Scientist: What does the starting design look like, and how does it sit on its target, a flavodoxin-like domain-containing protein from Actinomycetota?

The target sequence is: MRVLIVVESLFGNTHVIAQVVADRLREDGVEVELVDAASATPHLDDADLVLAGAPTHNLGLPTGTSRASAVHRGAHPVSSGLREWIGTLGASSTPVVTFATKVQGRFSGSASKAAVTMLRRRGLSARQGTDFVVAGTTGPLTDGETDRARRWAGTLQG

The starting binder, a 76-residue minibinder, is: QLDIDFENAEFYYQNPDGELYDLQEDYDREDLREMFEELEREAEEGFPFEYEPSEDGNTKTFTLPDGSSMMRVRQR

Here is the predicted structure of the unmutated complex.
């Protein structure tokens, strides 16, 4: 089984989740490639499963504007991410499972739900996975979230 | 029928810095309808945000505790 993980992370929290998931899958004998969304190619056919992850900005996926604001607050400079990568995809039968980081709260949105919407608009087979909680937009991940990510990774093999 | 125009409504989020985002970029209309119906129910129950319809009833704004808002604008 081969898994491709495509992740956007501006303050590192979503990348920590992606790395924990990759580590757990590799322990289970899964071949994993983990790439930044800004560098990812549109080629999904070499993977049996794609995991797509991003932080939640303004109820949804990061935009150029929200990334610029994050850079002003100390994030790594980046002008492209998961939204843009999804926009490069053609239809594929490779399943995509989404995940996100978000603050806790009612009506706080979900980048993973937004990603499913966009993936399906592009003709992809997508479902929402799991969201992970950060204490604020810059982090940190709340206690127990990396343990939850590790358990979630253990459920991804059919 | 007070809310029959949801099919043509526009849906926005304004963050605490005042920047406006079109929620239809990220969500389909069915998801947004359900989200805004839940906001209306909670506003009527006095939950933790302020609700202000415009005088003509075409705009409903839900201001959250962090100063952000979610807005539904009915098309005429």
């Amino acid at each position: 089984m081969r898994v491709l993980i495509v992740v956007e992370s501006l303050f590192g929290n979503t990348h920590v989740i992606a790395q924990v998931v990759a580590d757990r899958l590799r322990e289970d004998g899964v071949e994993v490639e983990l790439v930044d969304a800004a560098s990812a190619t549109p080629h999904l056919d070499d993977a049996d499963l794609v995991l797509a992850g991003a932080p939640t900005h303004n109820l949804g996926l990061p935009t150029g504007t929200s990334r610029a604001s994050a850079v002003h607050r100390g994030a790594h400079p980046v002008s492209s991410g998961l939204r843009e990568w999804i926009g490069t995809l053609g239809a594929s039968s490779t399943p995509v499972v989404t995940f996100a980081t978000k603050v806790q709260g009612r009506f706080s949105g979900s980048a993973s739900k937004a990603a499913v919407t966009m993936l399906r608009r592009r003709g992809l087979s997508a479902r929402q996975g799991t969201d992970f909680v950060v204490a604020g937009t810059t982090g940190p991940l709340t206690d127990g979230e990396t343990d939850r990510a590790r358990r979630w990774a253990g459920t991804l093999q059919g | 029928q007070l809310d029959i125009d949801f099919e043509n409504a526009e849906f926005y989020y304004q963050n605490p810095d005042g920047e406006l985002y079109d929620l239809q970029e990220d969500y389909d209309r069915e998801d947004l309808r359900e989200m805004f119906e839940e906001l209306e129910r909670e506003a009527e129950e006095g939950f933790p945000f302020e609700y202000e319809p415009s005088e003509d009833g075409n705009t409903k704004t839900f201001t959250l505790p962090d100063g952000s808002s979610m807005m539904r604008v009915r098309q005429r």

Colleague: The binder lies across target loops around N58–L61 and R106–S110, and reaches helix residues such as R83, K113 and R121. At the first loop, binder Y13 and M70 pack against target L59, and N15 and Y21 hydrogen-bond to N58. The stretch from Q24 to Y27 runs past R121, with D26 forming a salt bridge to R83 and Y27 nestling against L59 and K113. Helix 1 brings D31 to K113, and E38, L39 and E42 to F107. F47 leans on R106 and F49 on F107. All of this is computed, not measured: the structures are models, and each verdict on binding comes from a model's score for the interface.

Scientist: Start with Q24L. Residue 24 is in the loop before helix 1, and the substitution trades a polar amide for a greasy side chain. What happens?

Colleague: Predicted affinity is essentially unchanged, so the template stays as it is. Q24 touches the target through its backbone, which hydrogen-bonds to R121, and L24 keeps that bond. The side chain probably matters little because it isn't what makes the contact.

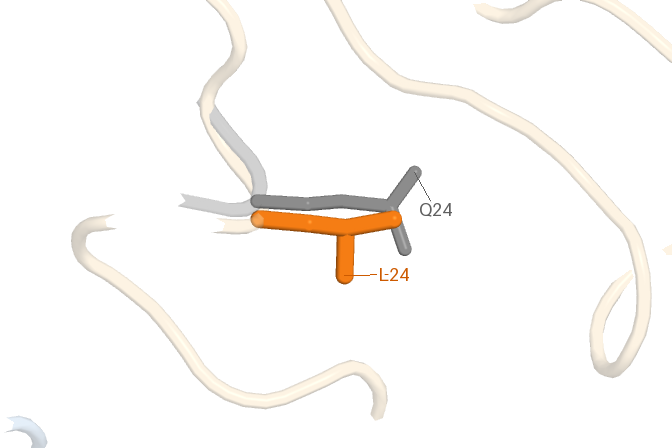
Q24L in close-up, old side chain gray and new one orange, with no target residue (blue in these views) close enough to be drawn. The close-ups each come from a single predicted structure, whose polar contacts are dashed; some don't hold up in repeat predictions, and the text doesn't count them.

Scientist: Next is a double mutant in the same loop, E25W with Y27E. One acid becomes a large aromatic, and one aromatic becomes an acid. How does it fare?

Colleague: There is a large predicted loss, and the template is kept. Y27 starts with a lot to lose: its side chain hydrogen-bonds to the backbone of target L59 and S110 and packs on L59 and K113, while its backbone bonds to R121. E25 offers only a backbone bond to R121. The mutant's modelled placement is too uncertain to read new contacts from, so the blame can't be divided between the two substitutions.

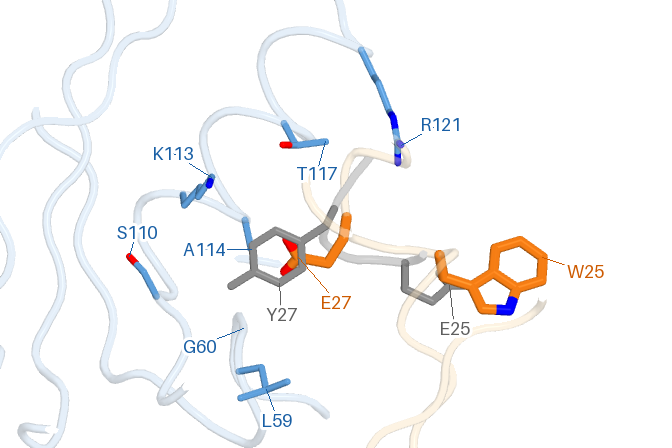
Y27E and E25W in close-up, with target residues including L59, S110, K113 and R121.

Scientist: M71L is on strand 5, one hydrophobic side chain for another of similar size. Does the prediction move?

Colleague: Yes, predicted affinity is far lower, and the template stands. The contacts don't explain it. Neither M71 nor L71 has a steady contact with the target, and the model even shows small additions elsewhere, with Y27 reaching A114 and L64 reaching F107.

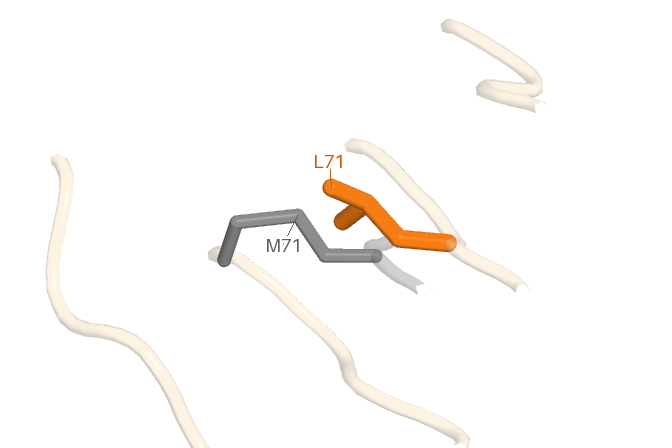
M71L in close-up, with no target residue close enough to be drawn.

Scientist: Now two tyrosines become histidines: Y13H on strand 1 and Y27H in the loop. What does the model make of that?

Colleague: It predicts a large loss, so neither is carried forward. H13 still packs on target N58 and L59 and adds a hydrogen bond to N58. H27 keeps its bond to the L59 backbone but loses the one to S110 and the packing on K113. Nearby, N15 and Y21 both give up their bonds to N58, though Y21 finds R83 instead. The smaller ring at 27 may simply reach less of the pocket, but the two changes come together and can't be separated.

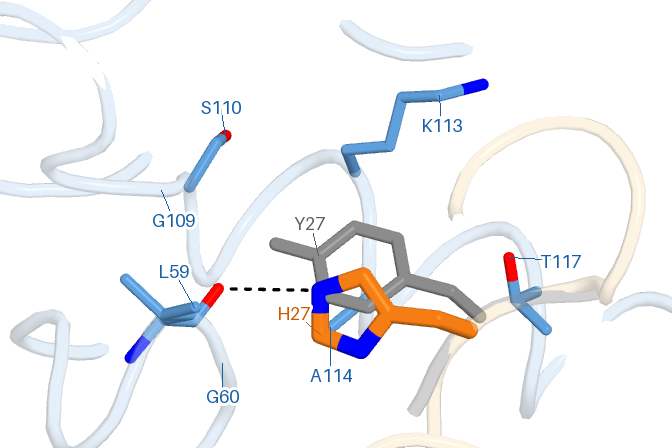
Y27H in close-up, with target residues including L59, S110 and K113.

Scientist: D26E with M70Y is another pair. The first lengthens an acidic side chain in the loop, and the second puts an aromatic on strand 5. Where does it land?

Colleague: Far below the template in predicted affinity, so the template is unchanged. On paper the contacts hold up well. E26 keeps the salt bridge to target R83 and the hydrogen bond to the L61 backbone, trading packing on M118 for G60. Y70 stays on L59 and adds contacts to F107. One possibility is that the longer acid fits less neatly, but the contact list doesn't show why the pair does so badly.

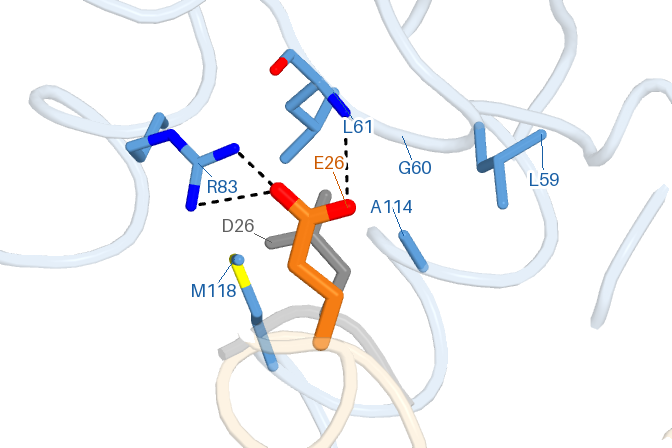
D26E in close-up, with target residues L59, G60, L61, R83, A114 and M118.

Scientist: On helix 1, consider D31N together with E38D. One removes a negative charge, and the other keeps the charge on a shorter side chain. What follows?

Colleague: A large predicted loss follows, and the template remains. D31 makes a salt bridge with target K113; N31 hydrogen-bonds to T117 instead. E38 packs on F107, and D38 no longer reaches the target steadily. Losing a negative charge beside a lysine is a plausible cause, though this mutant alone can't rule out a share for E38D.

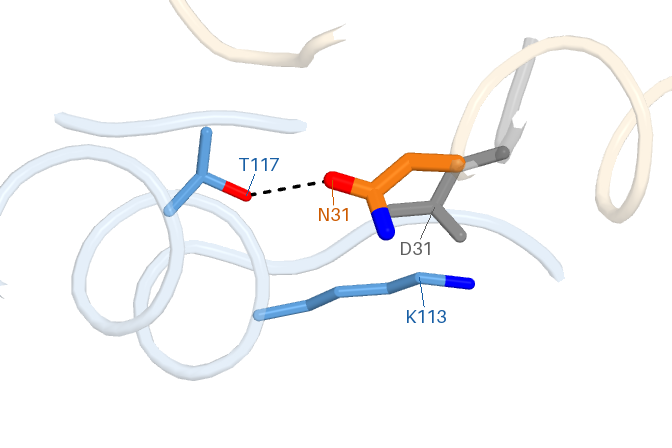
D31N in close-up, with target residues K113 and T117.

Scientist: E30A is one position earlier on that helix and strips an acid down to a methyl group. Does it register?

Colleague: It makes no real difference to predicted affinity, and the template isn't updated. Neither E30 nor A30 has a steady contact with the target, which probably accounts for the indifference.

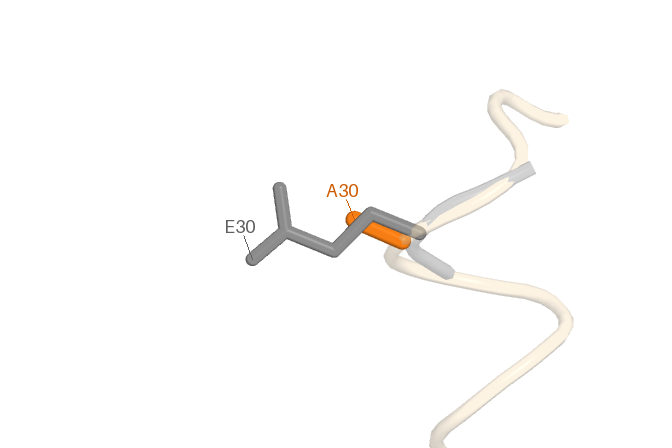
E30A in close-up, with no target residue close enough to be drawn.

Scientist: D17E is in a loop between the first two strands, with the same charge and one more carbon. What does that do?

Colleague: Predicted affinity holds level, and D17 stays in the template. Neither version keeps a steady contact with the target here. The charge is the same too, so a flat result is unsurprising.

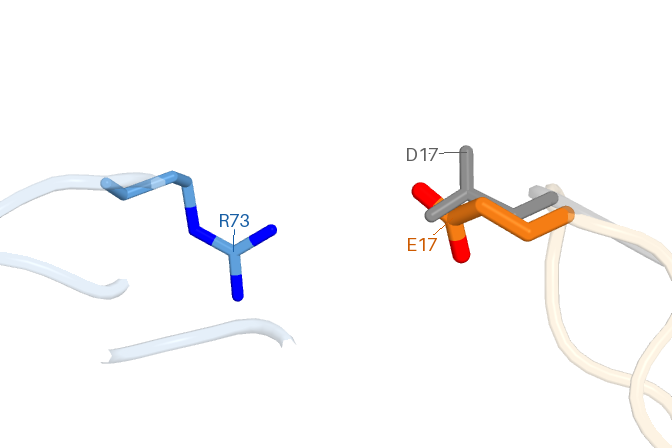
D17E in close-up, with target residue R73.

Scientist: Now E42A on helix 1 with F47W in the loop beyond it. An acid shrinks to alanine, and one aromatic replaces a smaller one. How does this pair compare?

Colleague: Predicted affinity is higher, and both substitutions enter the template. E42 has a salt bridge to target R106 and packs on F107; A42 keeps only the packing. E45 takes up a salt bridge with R106, so the arginine still has an acidic partner. F47 packs on R106 alone, whereas W47 covers both R106 and F107. The broader aromatic surface may help, but the gain belongs to the pair, not to either change.

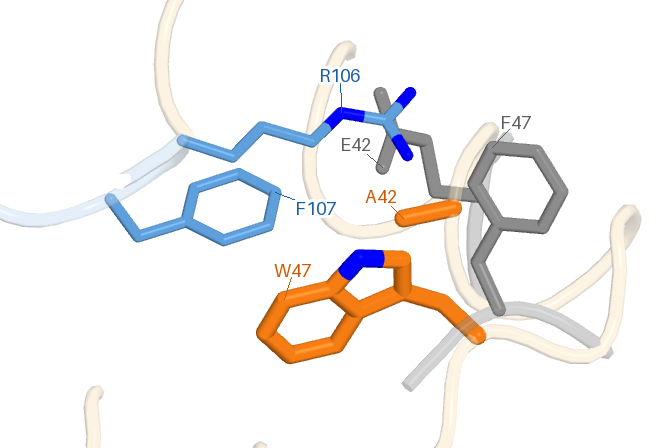
E42A and F47W in close-up, with target residues R106 and F107.

Scientist: With A42 and W47 in place, the next mutant is Q24Y with D26Y, two tyrosines in the loop before helix 1. What is the verdict?

Colleague: It's a plain predicted loss, though not among the largest, and the template keeps Q24 and D26. Y24 retains the backbone bond to R121. Y26 gains packing on target L59 and G60 and still bonds to the L61 backbone, but it can't form D26's salt bridge with R83. E25 picks up that salt bridge while losing its own backbone bond to R121. The missing charge at 26 is a reasonable suspect, with Q24Y not excluded.

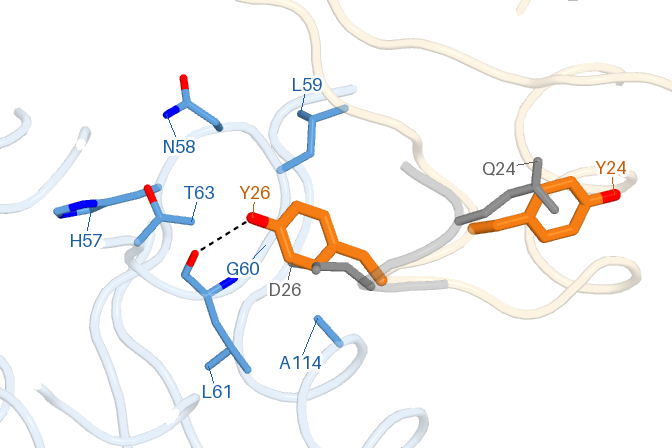
D26Y and Q24Y in close-up, with target residues including L59, G60, L61 and A114.

Scientist: E38D comes back, this time by itself on the current template. Does the shorter acid matter here?

Colleague: Hardly: predicted affinity is about the same, and E38 stays. In this template E38 forms a salt bridge with target R106 and packs on F107, and D38 does both. Keeping the charge seems to be enough. It also makes D31N the likelier source of the earlier double mutant's loss, although that was judged on a different template.

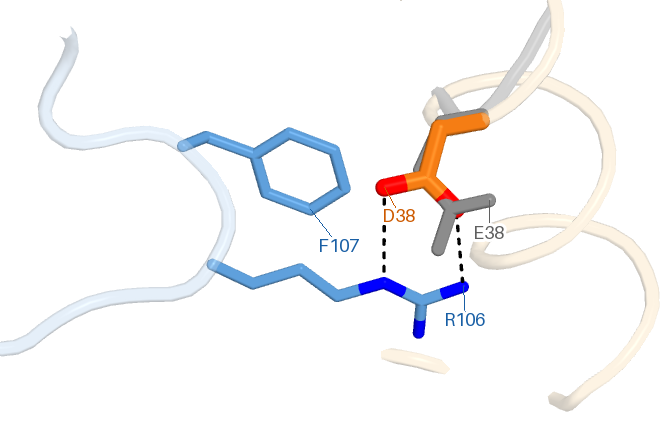
E38D in close-up, with target residues R106 and F107.

Scientist: W47Y revisits the loop position, swapping the indole for a smaller ring with a hydroxyl. Which does the model prefer?

Colleague: Tyrosine: there is a further predicted gain, and Y47 joins the template. Both side chains pack on target R106 and F107, so the listed contacts don't say why. A less bulky ring may fit better there, but that is a guess.

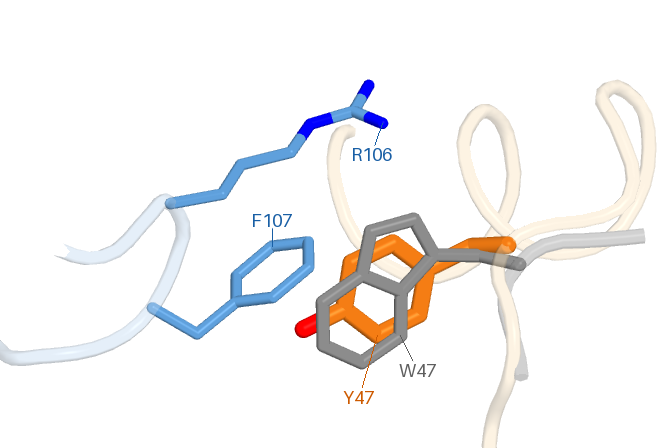
W47Y in close-up, with target residues R106 and F107.

Scientist: E19N is on strand 2 and replaces an acid with a neutral amide. Any effect?

Colleague: None worth acting on: predicted affinity is level, and E19 remains. Both side chains only graze target T65, so there is little interaction to alter.

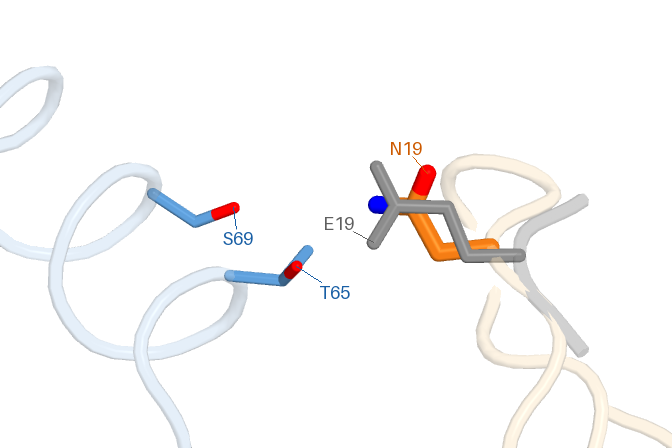
E19N in close-up, with target residues T65 and S69.

Scientist: L39F puts an aromatic ring on helix 1, where a leucine faces the target. How does that turn out?

Colleague: Predicted affinity drops a long way, and L39 is retained. Both L39 and F39 pack on target F107. Around them, F49 gains contact with F107 and E38 with R106, but Y47 loses its packing on R106. The bulkier ring may be disturbing its neighbors.

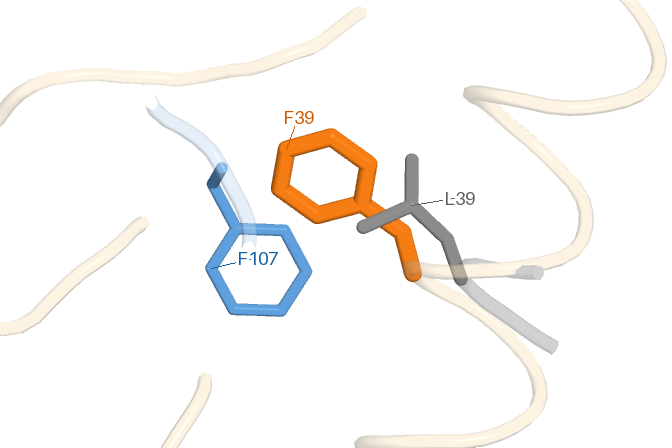
L39F in close-up, with target residue F107.

Scientist: Y27S with A42N makes one loop residue much smaller and places a polar amide on helix 1. What does the model say?

Colleague: It gives a large predicted loss, leaving the template alone. Y27 here bonds to the backbone of target L59 and S110 and packs on L59, K113 and A114, while A42 packs on F107. The mutant's modelled pose is too unsure to show what replaces them. Serine is too small to fill tyrosine's space, which may well contribute, but A42N could too.

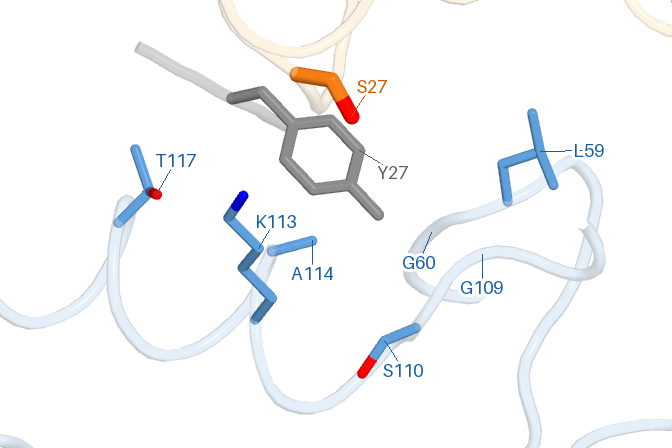
Y27S in close-up, with target residues including L59, S110, K113 and A114.

Scientist: And E25D, the same charge on a shorter side chain in the loop?

Colleague: Predicted affinity stays put, and so does E25. The contact is a backbone hydrogen bond to target R121, and D25 keeps it, which probably explains the tolerance.

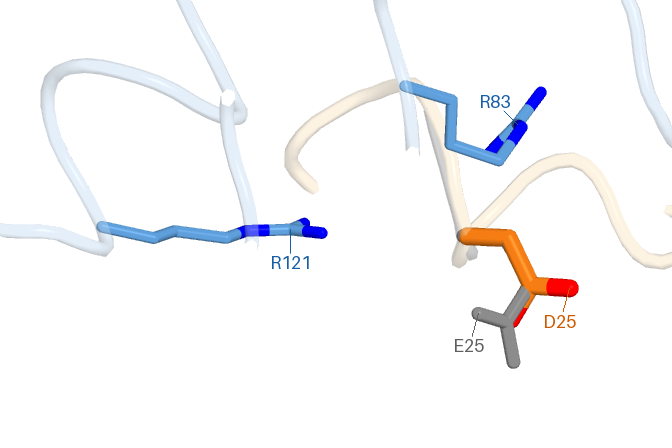
E25D in close-up, with target residues R83 and R121.

Scientist: So which design ends up on top, and what sets it apart from the start?

Colleague: The template with E42A and F47Y, the latter reached by way of W47. Its predicted affinity is higher than the starting design's, and its modelled interface is confident.

The final sequence is: QLDIDFENAEFYYQNPDGELYDLQEDYDREDLREMFEELERAAEEGYPFEYEPSEDGNTKTFTLPDGSSMMRVRQR

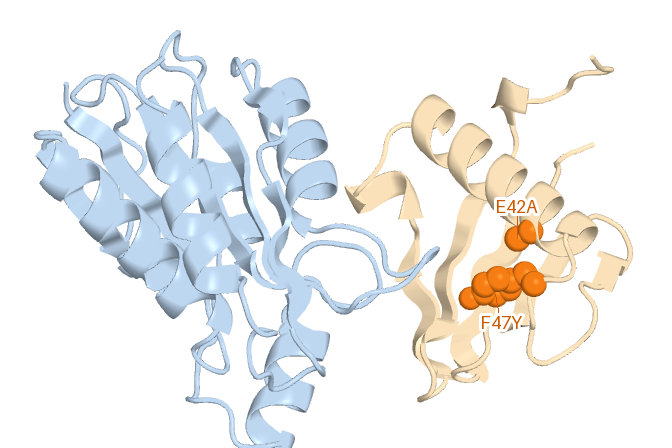
The whole final complex, target pale blue and binder pale orange, with the side chains that differ from the start as orange spheres.

Scientist: What, then, does this target want from a binder?

Colleague: The predictions favor a tyrosine at 27, hydrogen-bonding to the backbone of target L59 and S110 and packing beside K113. Glutamate, histidine and serine there all come with large losses, though always alongside a second change.

They also favor acids facing the target's basic residues: D26 toward R83, D31 toward K113, and E38 and E45 toward R106. Charge isn't everything, since D26E keeps its salt bridge in a mutant that does poorly, with M70Y present too. At 38, either acid serves.

Around target F107, the favored surface is leucine at 39, a small alanine at 42 and an aromatic at 47, tyrosine over tryptophan. Alanine's own share is unproven because it arrives with F47W. Phenylalanine at 39 is best avoided, and so is leucine at 71, for reasons the contacts don't reveal.

Positions 17, 19, 25 and 30 tolerate the single changes tried, as 24 does leucine. Where only the backbone holds on, or nothing does, a modest side-chain swap is predicted to matter little. M71 is the warning that this isn't a guarantee.